Substitutions in a nanobody designed against a peptidase M15C domain-containing protein

The target was a peptidase M15C domain-containing protein, represented by this sequence: MTLREKQSLFLKNFALLILWAFEQGYEVTAGELLRTDQQHAWNIAHGKSKADRSKHQDKLAGDLNLFIGGKYVTDSTAHAPLGKYWKSLHPQNRWGGDFKGFVDGNHYEML

The starting binder was a nanobody, numbered sequentially along its chain: EVQLVESGGGVVQPGGSLRLSCVASRITFRLGAMAWYRQTPGNQRDWLATIARDGFAAYADSVKGRFTVSRDNAKNTVYLQMNSLRPEDTALYYCRDLIKGYWGQGTLVTVSS

None of the binders described here was made or assayed, and all structures and effects on binding are computed predictions.

The first trial introduced F56Y into CDR2 of the binder, where F56 lay against W20, K84 and Y85 of the target. The variant was predicted to be a far weaker binder than the starting design, which remained the running best. It could not be placed reliably on the target. Tyrosine adds only a hydroxyl group, so the site may have lacked either room or a hydrogen-bonding partner for it.

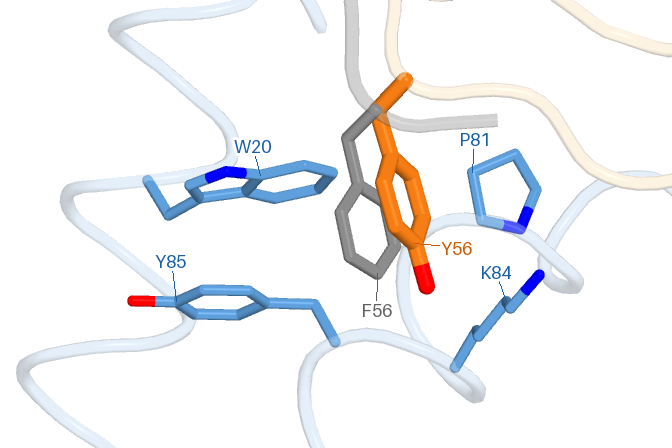
F56Y is shown with the old side chain in gray, the new one in orange, and target residues W20, P81, K84 and Y85 in blue. These views use one predicted model apiece and draw its polar contacts as dashes; some don't hold up in repeat predictions, and the text doesn't count them.

The second trial replaced the same phenylalanine through F56P. Engagement with the target was expected to be severely impaired, and the binding mode again became uncertain. Proline cannot supply the broad aromatic surface that met the target's W20 and Y85, and it may also have distorted the loop.

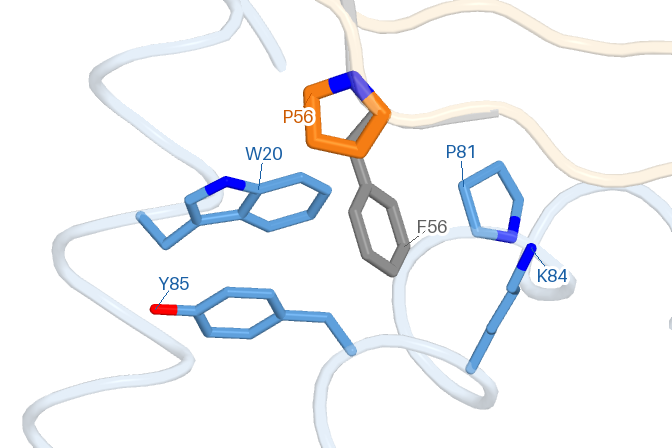
F56P is laid onto the earlier design's pose, beside target residues W20, P81, K84 and Y85.

The third trial made D97Q in CDR3, where the aspartate only grazed the target's I68. Following this substitution, the complex was predicted to be much less stable, and no dependable model of it emerged. So marginal a contact does not explain the loss, although the aspartate may have helped to shape the loop.

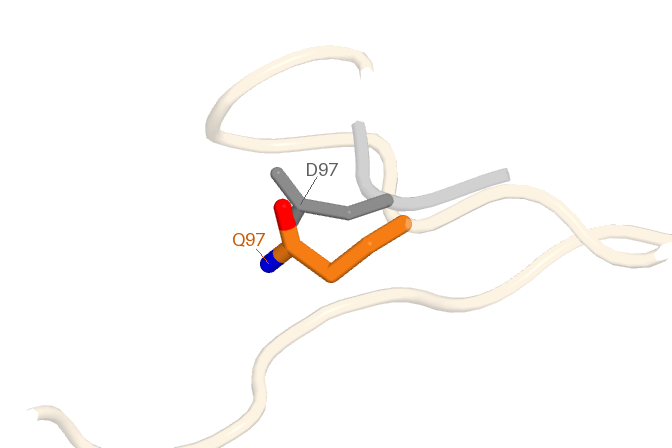
D97Q is shown with no target residue close enough to be drawn.

The fourth trial, L98P, altered the next CDR3 residue, which rested against I68 in a target loop. The substitution was predicted to impair binding greatly, and the binder's position was left unresolved. Proline probably gave up a favorable hydrophobic contact while constraining the backbone next to the binder's I99, which hydrogen-bonded to the target's G69.

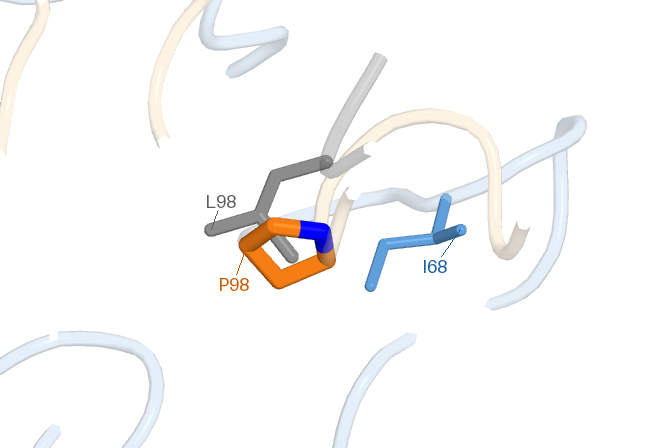
L98P is shown beside target residue I68.

The fifth trial made A57L in CDR2, at a residue whose backbone formed a hydrogen bond with the target's K84. Against the running best, the computed outcome was worse. L57 kept that bond, and the binder's I99 gained a contact with the target's Y26. These contacts do not account for the decline, but the larger side chain found no partner on the target.

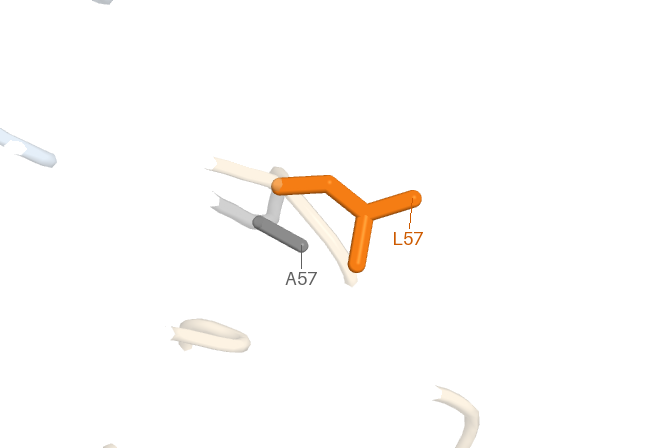
A57L is shown with no target residue near enough to appear.

The sixth trial introduced K100R in CDR3, where the lysine just brushed I68 and G69 of the target. The substitution was predicted to leave the binder holding the target far less tightly. R100 was equally peripheral, but the binder's R96 lost its contact with I68, while I99 gained one with the target's Y26. Although the charge was conserved, the bulkier guanidinium group may have unsettled neighboring CDR3 residues.

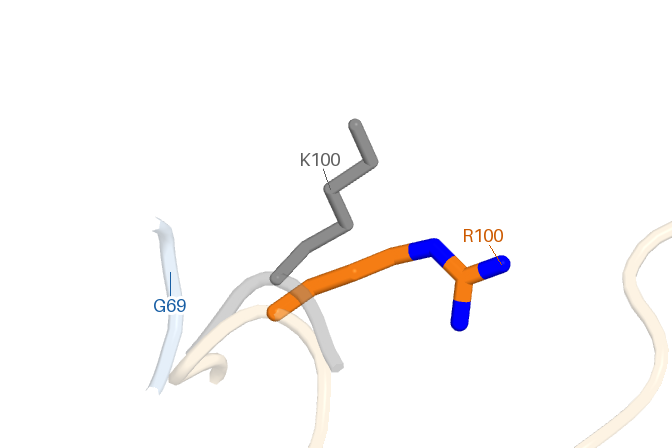
K100R is shown beside target residue G69.

The seventh trial, T50S, changed a CDR2 residue that sat against P81 in a target helix. As a variant of the running best, it was predicted to be a weaker binder. S50 still reached P81 and the binder's I99 picked up the target's Y26, but the binder's A58 lost contact with P81. Removing the threonine methyl group probably loosened the fit around that proline ring.

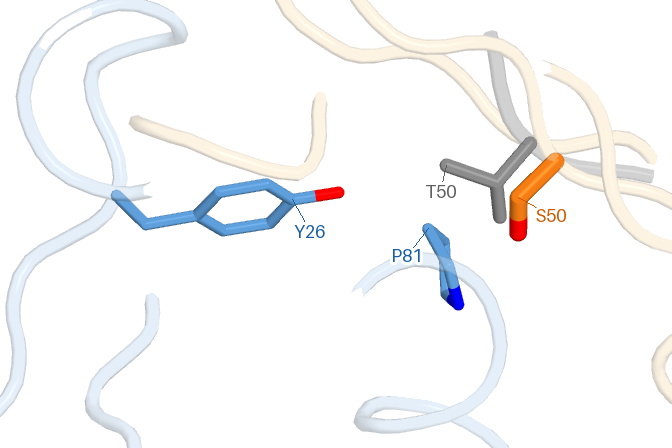
T50S is shown with target residues Y26 and P81.

The eighth trial made R53Y in CDR2. The arginine hydrogen-bonded to the backbone of the target's E23, lay against the target's Q24, and bonded to Q24 through its own backbone. With tyrosine in its place, engagement was expected to be greatly impaired, and the complex could not be modelled with confidence. A rigid ring presumably could not reach the E23 backbone as the long, flexible arginine had.

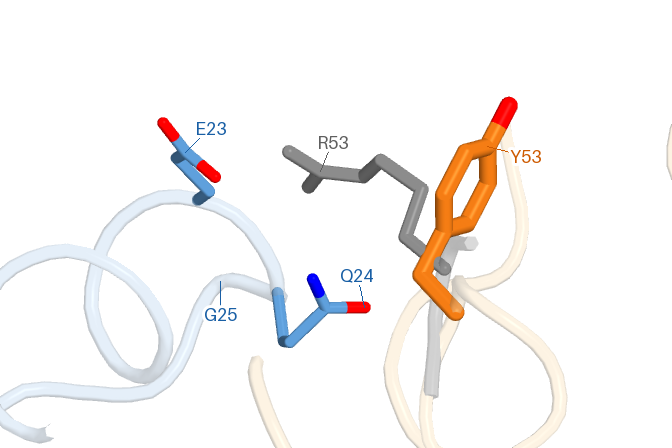
R53Y is shown with target residues E23, Q24 and G25.

The ninth trial introduced D54T next to it. The aspartate formed hydrogen bonds with the target's W20 and Q24, and also engaged Q24 through its backbone and by close contact. The modelled complex was far less stable, with no well-defined binding mode. A carboxylate can accept hydrogen bonds from both an indole and an amide, an arrangement that threonine's single hydroxyl probably could not reproduce.

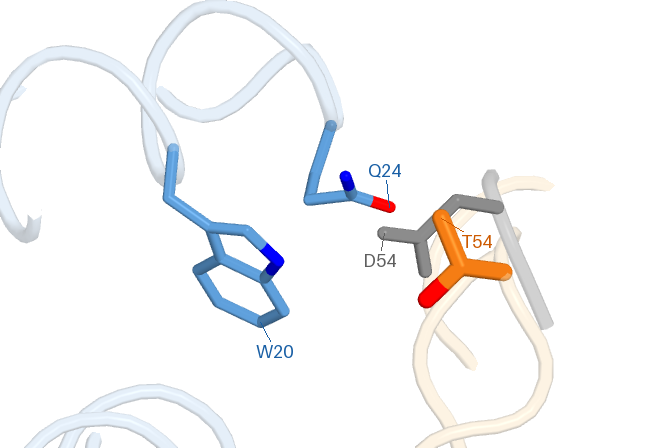
D54T is shown with target residues W20 and Q24.

The tenth trial made G32D in CDR1, where the glycine lay at the fringe of the target's Q24. Predicted binding suffered heavily, and the variant had no reliable placement. The faint original contact says little about why, but a charged side chain may have crowded Q24 or disfavored a backbone conformation accessible to glycine.

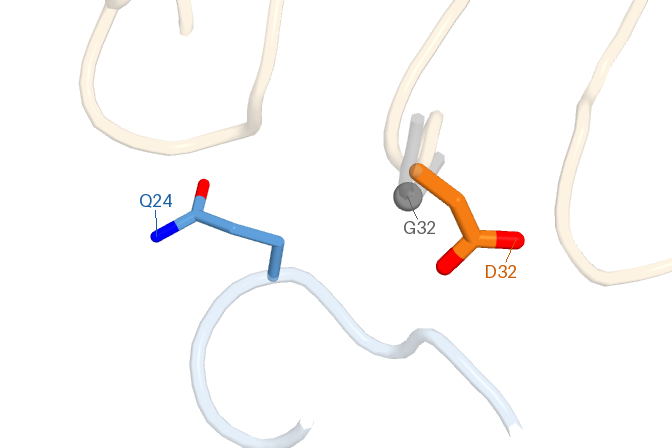
G32D is shown beside target residue Q24.

The eleventh trial, D54L, returned to the aspartate that bonded to the target's W20 and Q24. The computed result was far worse than the running best, and the binding mode was unresolved. Leucine resembles aspartate in shape but has no side-chain hydrogen-bonding groups. Together with D54T, this suggested that the site depended on the carboxylate itself.

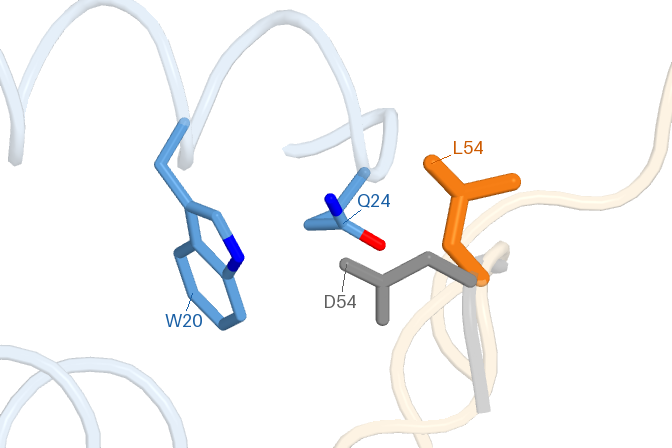
D54L is shown with target residues W20 and Q24.

The twelfth trial introduced R96P in CDR3, where the arginine leaned on the target's I68. The binder was expected to hold the target much less tightly, and no trustworthy complex was obtained. The long aliphatic portion of arginine can cover a hydrophobic side chain, whereas proline probably lacked the reach and may have disturbed the base of the loop.

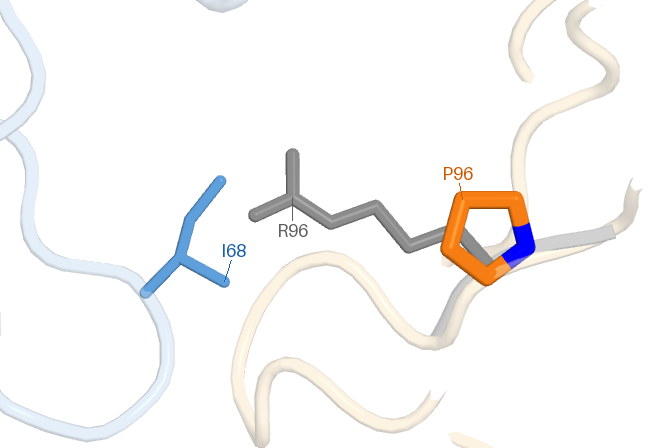
R96P is laid onto the earlier design's pose, beside target residue I68.

The thirteenth trial, K100Y, revisited the lysine that skimmed the target's I68 and G69. The variant was predicted to be a far stronger binder and became the running best. Y100 touched the same two residues just as lightly, so the contacts do not explain the gain. Given the result with arginine, a neutral aromatic residue may have supported CDR3 better than a flexible, positively charged one.

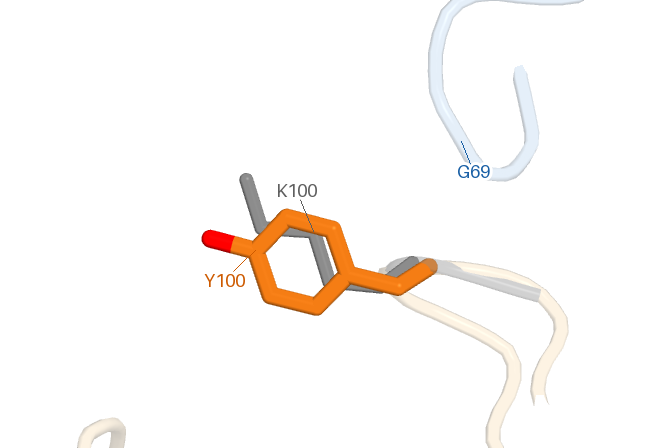
K100Y is shown beside target residue G69.

The fourteenth trial added R96S to the design carrying Y100, replacing the arginine that lay against the target's I68. Engagement was predicted to be severely impaired. S96 made no consistent contact with the target, most likely because serine was too short to reach I68.

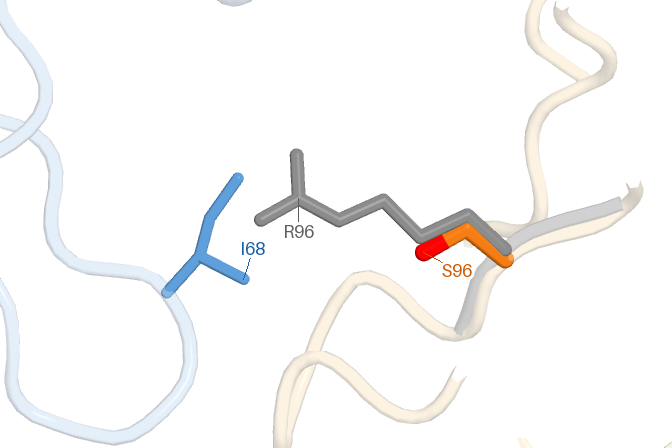
R96S is shown beside target residue I68.

The fifteenth trial made A33Y in CDR1. The alanine sat against the target's Y26 and shared a backbone-to-backbone hydrogen bond with the target's Q24. Following the substitution, the complex was predicted to be much less stable, and its geometry was uncertain. The position lay close to the target surface, probably leaving too little space for an aromatic ring.

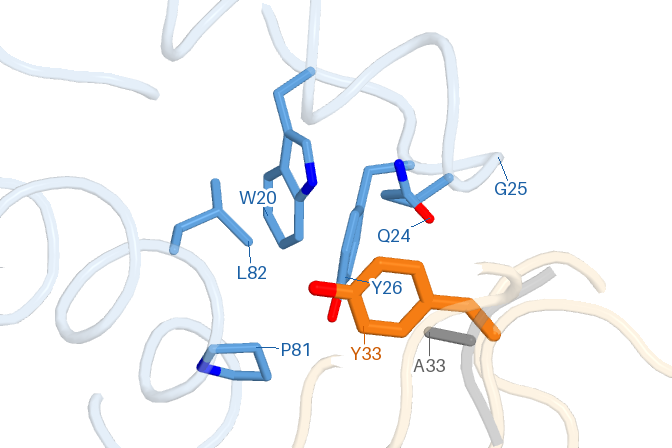
A33Y is laid onto the earlier design's pose, among target residues W20, Q24, G25, Y26, P81 and L82.

The sixteenth trial, A33P, replaced the same alanine beside the target's Q24 and Y26. It was predicted to improve binding, and P33 joined Y100 in the running best. The backbone hydrogen bond disappeared, as proline has no amide hydrogen, but the ring nestled against the target's Q24, G25 and Y26. Relative to the preceding design, the binder's L98 also gained contact with the target's I68. A compact ring seems to have filled a space too small for tyrosine, and may also have stiffened CDR1.

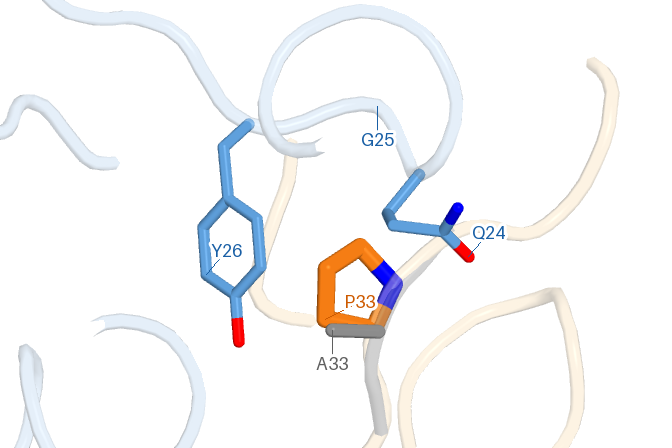
A33P is shown with target residues Q24, G25 and Y26.

The seventeenth trial introduced R53S into the design carrying P33 and Y100, removing the arginine that engaged the target's E23 and Q24. Against the running best, the prediction was far worse, and the binder could not be positioned reliably. Serine was probably too small either to reach the E23 backbone or to cover Q24.

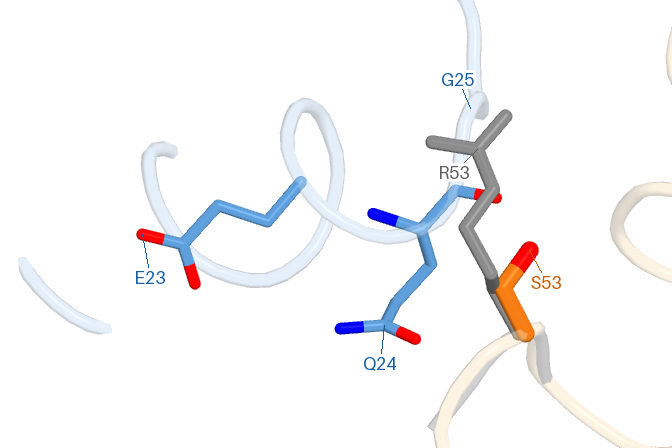
R53S is laid onto the earlier design's pose, beside target residues E23, Q24 and G25.

The eighteenth trial made R96D at the CDR3 arginine that rested on the target's I68. The variant was expected to bind far less tightly, and its binding mode was undetermined. Aspartate reversed the charge, but neutral proline and serine had also fared poorly, so loss of the long side chain was a plausible common cause.

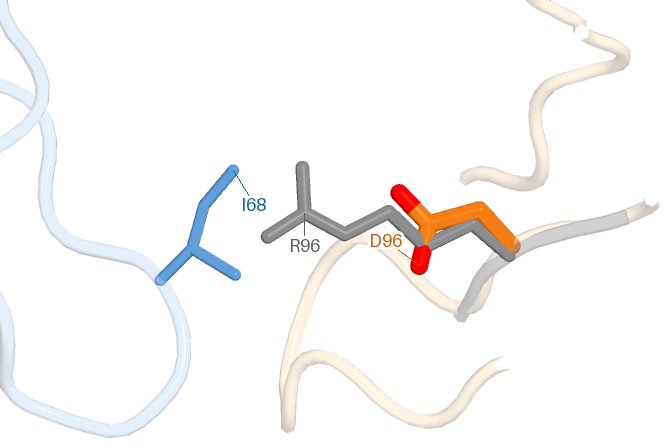
R96D is shown beside target residue I68.

The nineteenth trial repeated R53Y, now alongside P33 and Y100, again replacing the arginine that bonded to the target's E23 and Q24. The variant was predicted to be a weaker binder than the running best and was not retained. This time Y53 kept the contact and backbone hydrogen bond with Q24, but lost the bond to E23. The binder's R30 bonded to the E23 backbone instead, while its I99 lost contact with the target's G25. This replacement bond may have softened the penalty, which was smaller than in the eighth trial.

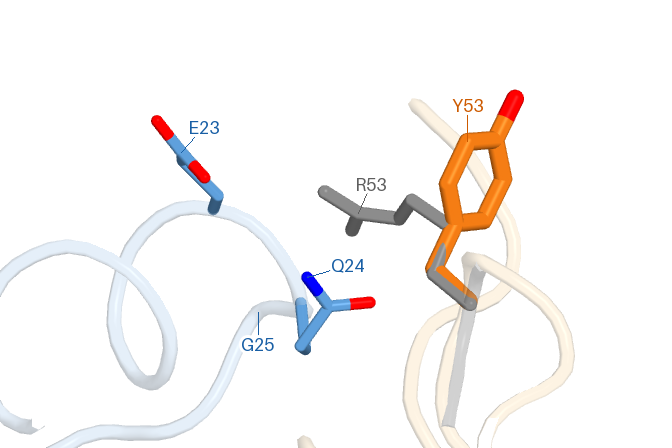
R53Y in the design carrying P33 and Y100 is shown with target residues E23, Q24 and G25.

The best design overall therefore carried A33P and K100Y. Its interface was modelled with confidence, and it was predicted to bind far better than the starting design.

Its sequence was: EVQLVESGGGVVQPGGSLRLSCVASRITFRLGPMAWYRQTPGNQRDWLATIARDGFAAYADSVKGRFTVSRDNAKNTVYLQMNSLRPEDTALYYCRDLIYGYWGQGTLVTVSS

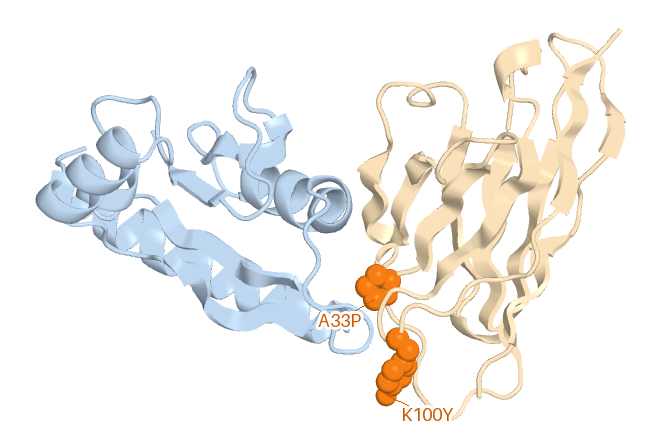
The final complex is shown with the target in pale blue, the binder in pale orange, and the side chains of P33 and Y100 as orange spheres.

Taken together, the predictions favored a binder that met the target's W20, E23 and Q24 with precise hydrogen bonding, supplied by arginine at position 53 and aspartate at 54. Around this center they favored a close nonpolar fit, with compact proline at 33 against the target's Q24 to Y26, phenylalanine at 56 against W20, K84 and Y85, and threonine at 50 against P81. Alanine was preferred to leucine at 57, whose backbone bonded to K84. The binder's W47, A52 and A58 also contacted the target's helices, but were never varied.

In CDR3, the predictions favored the long arginine at 96 and leucine at 98 against the target's I68, with the untested I99 bonding to the backbone of G69. Tyrosine was preferred to either basic residue at 100, for reasons the contacts left open. The predictions disfavored tyrosine at 33 or 56, proline at 56, 96 or 98, shorter side chains at 50, 53 or 96, and loss of the carboxylate at 54. They also favored keeping the binder's G32 and D97, which showed that a residue with little direct contact was not necessarily free to change.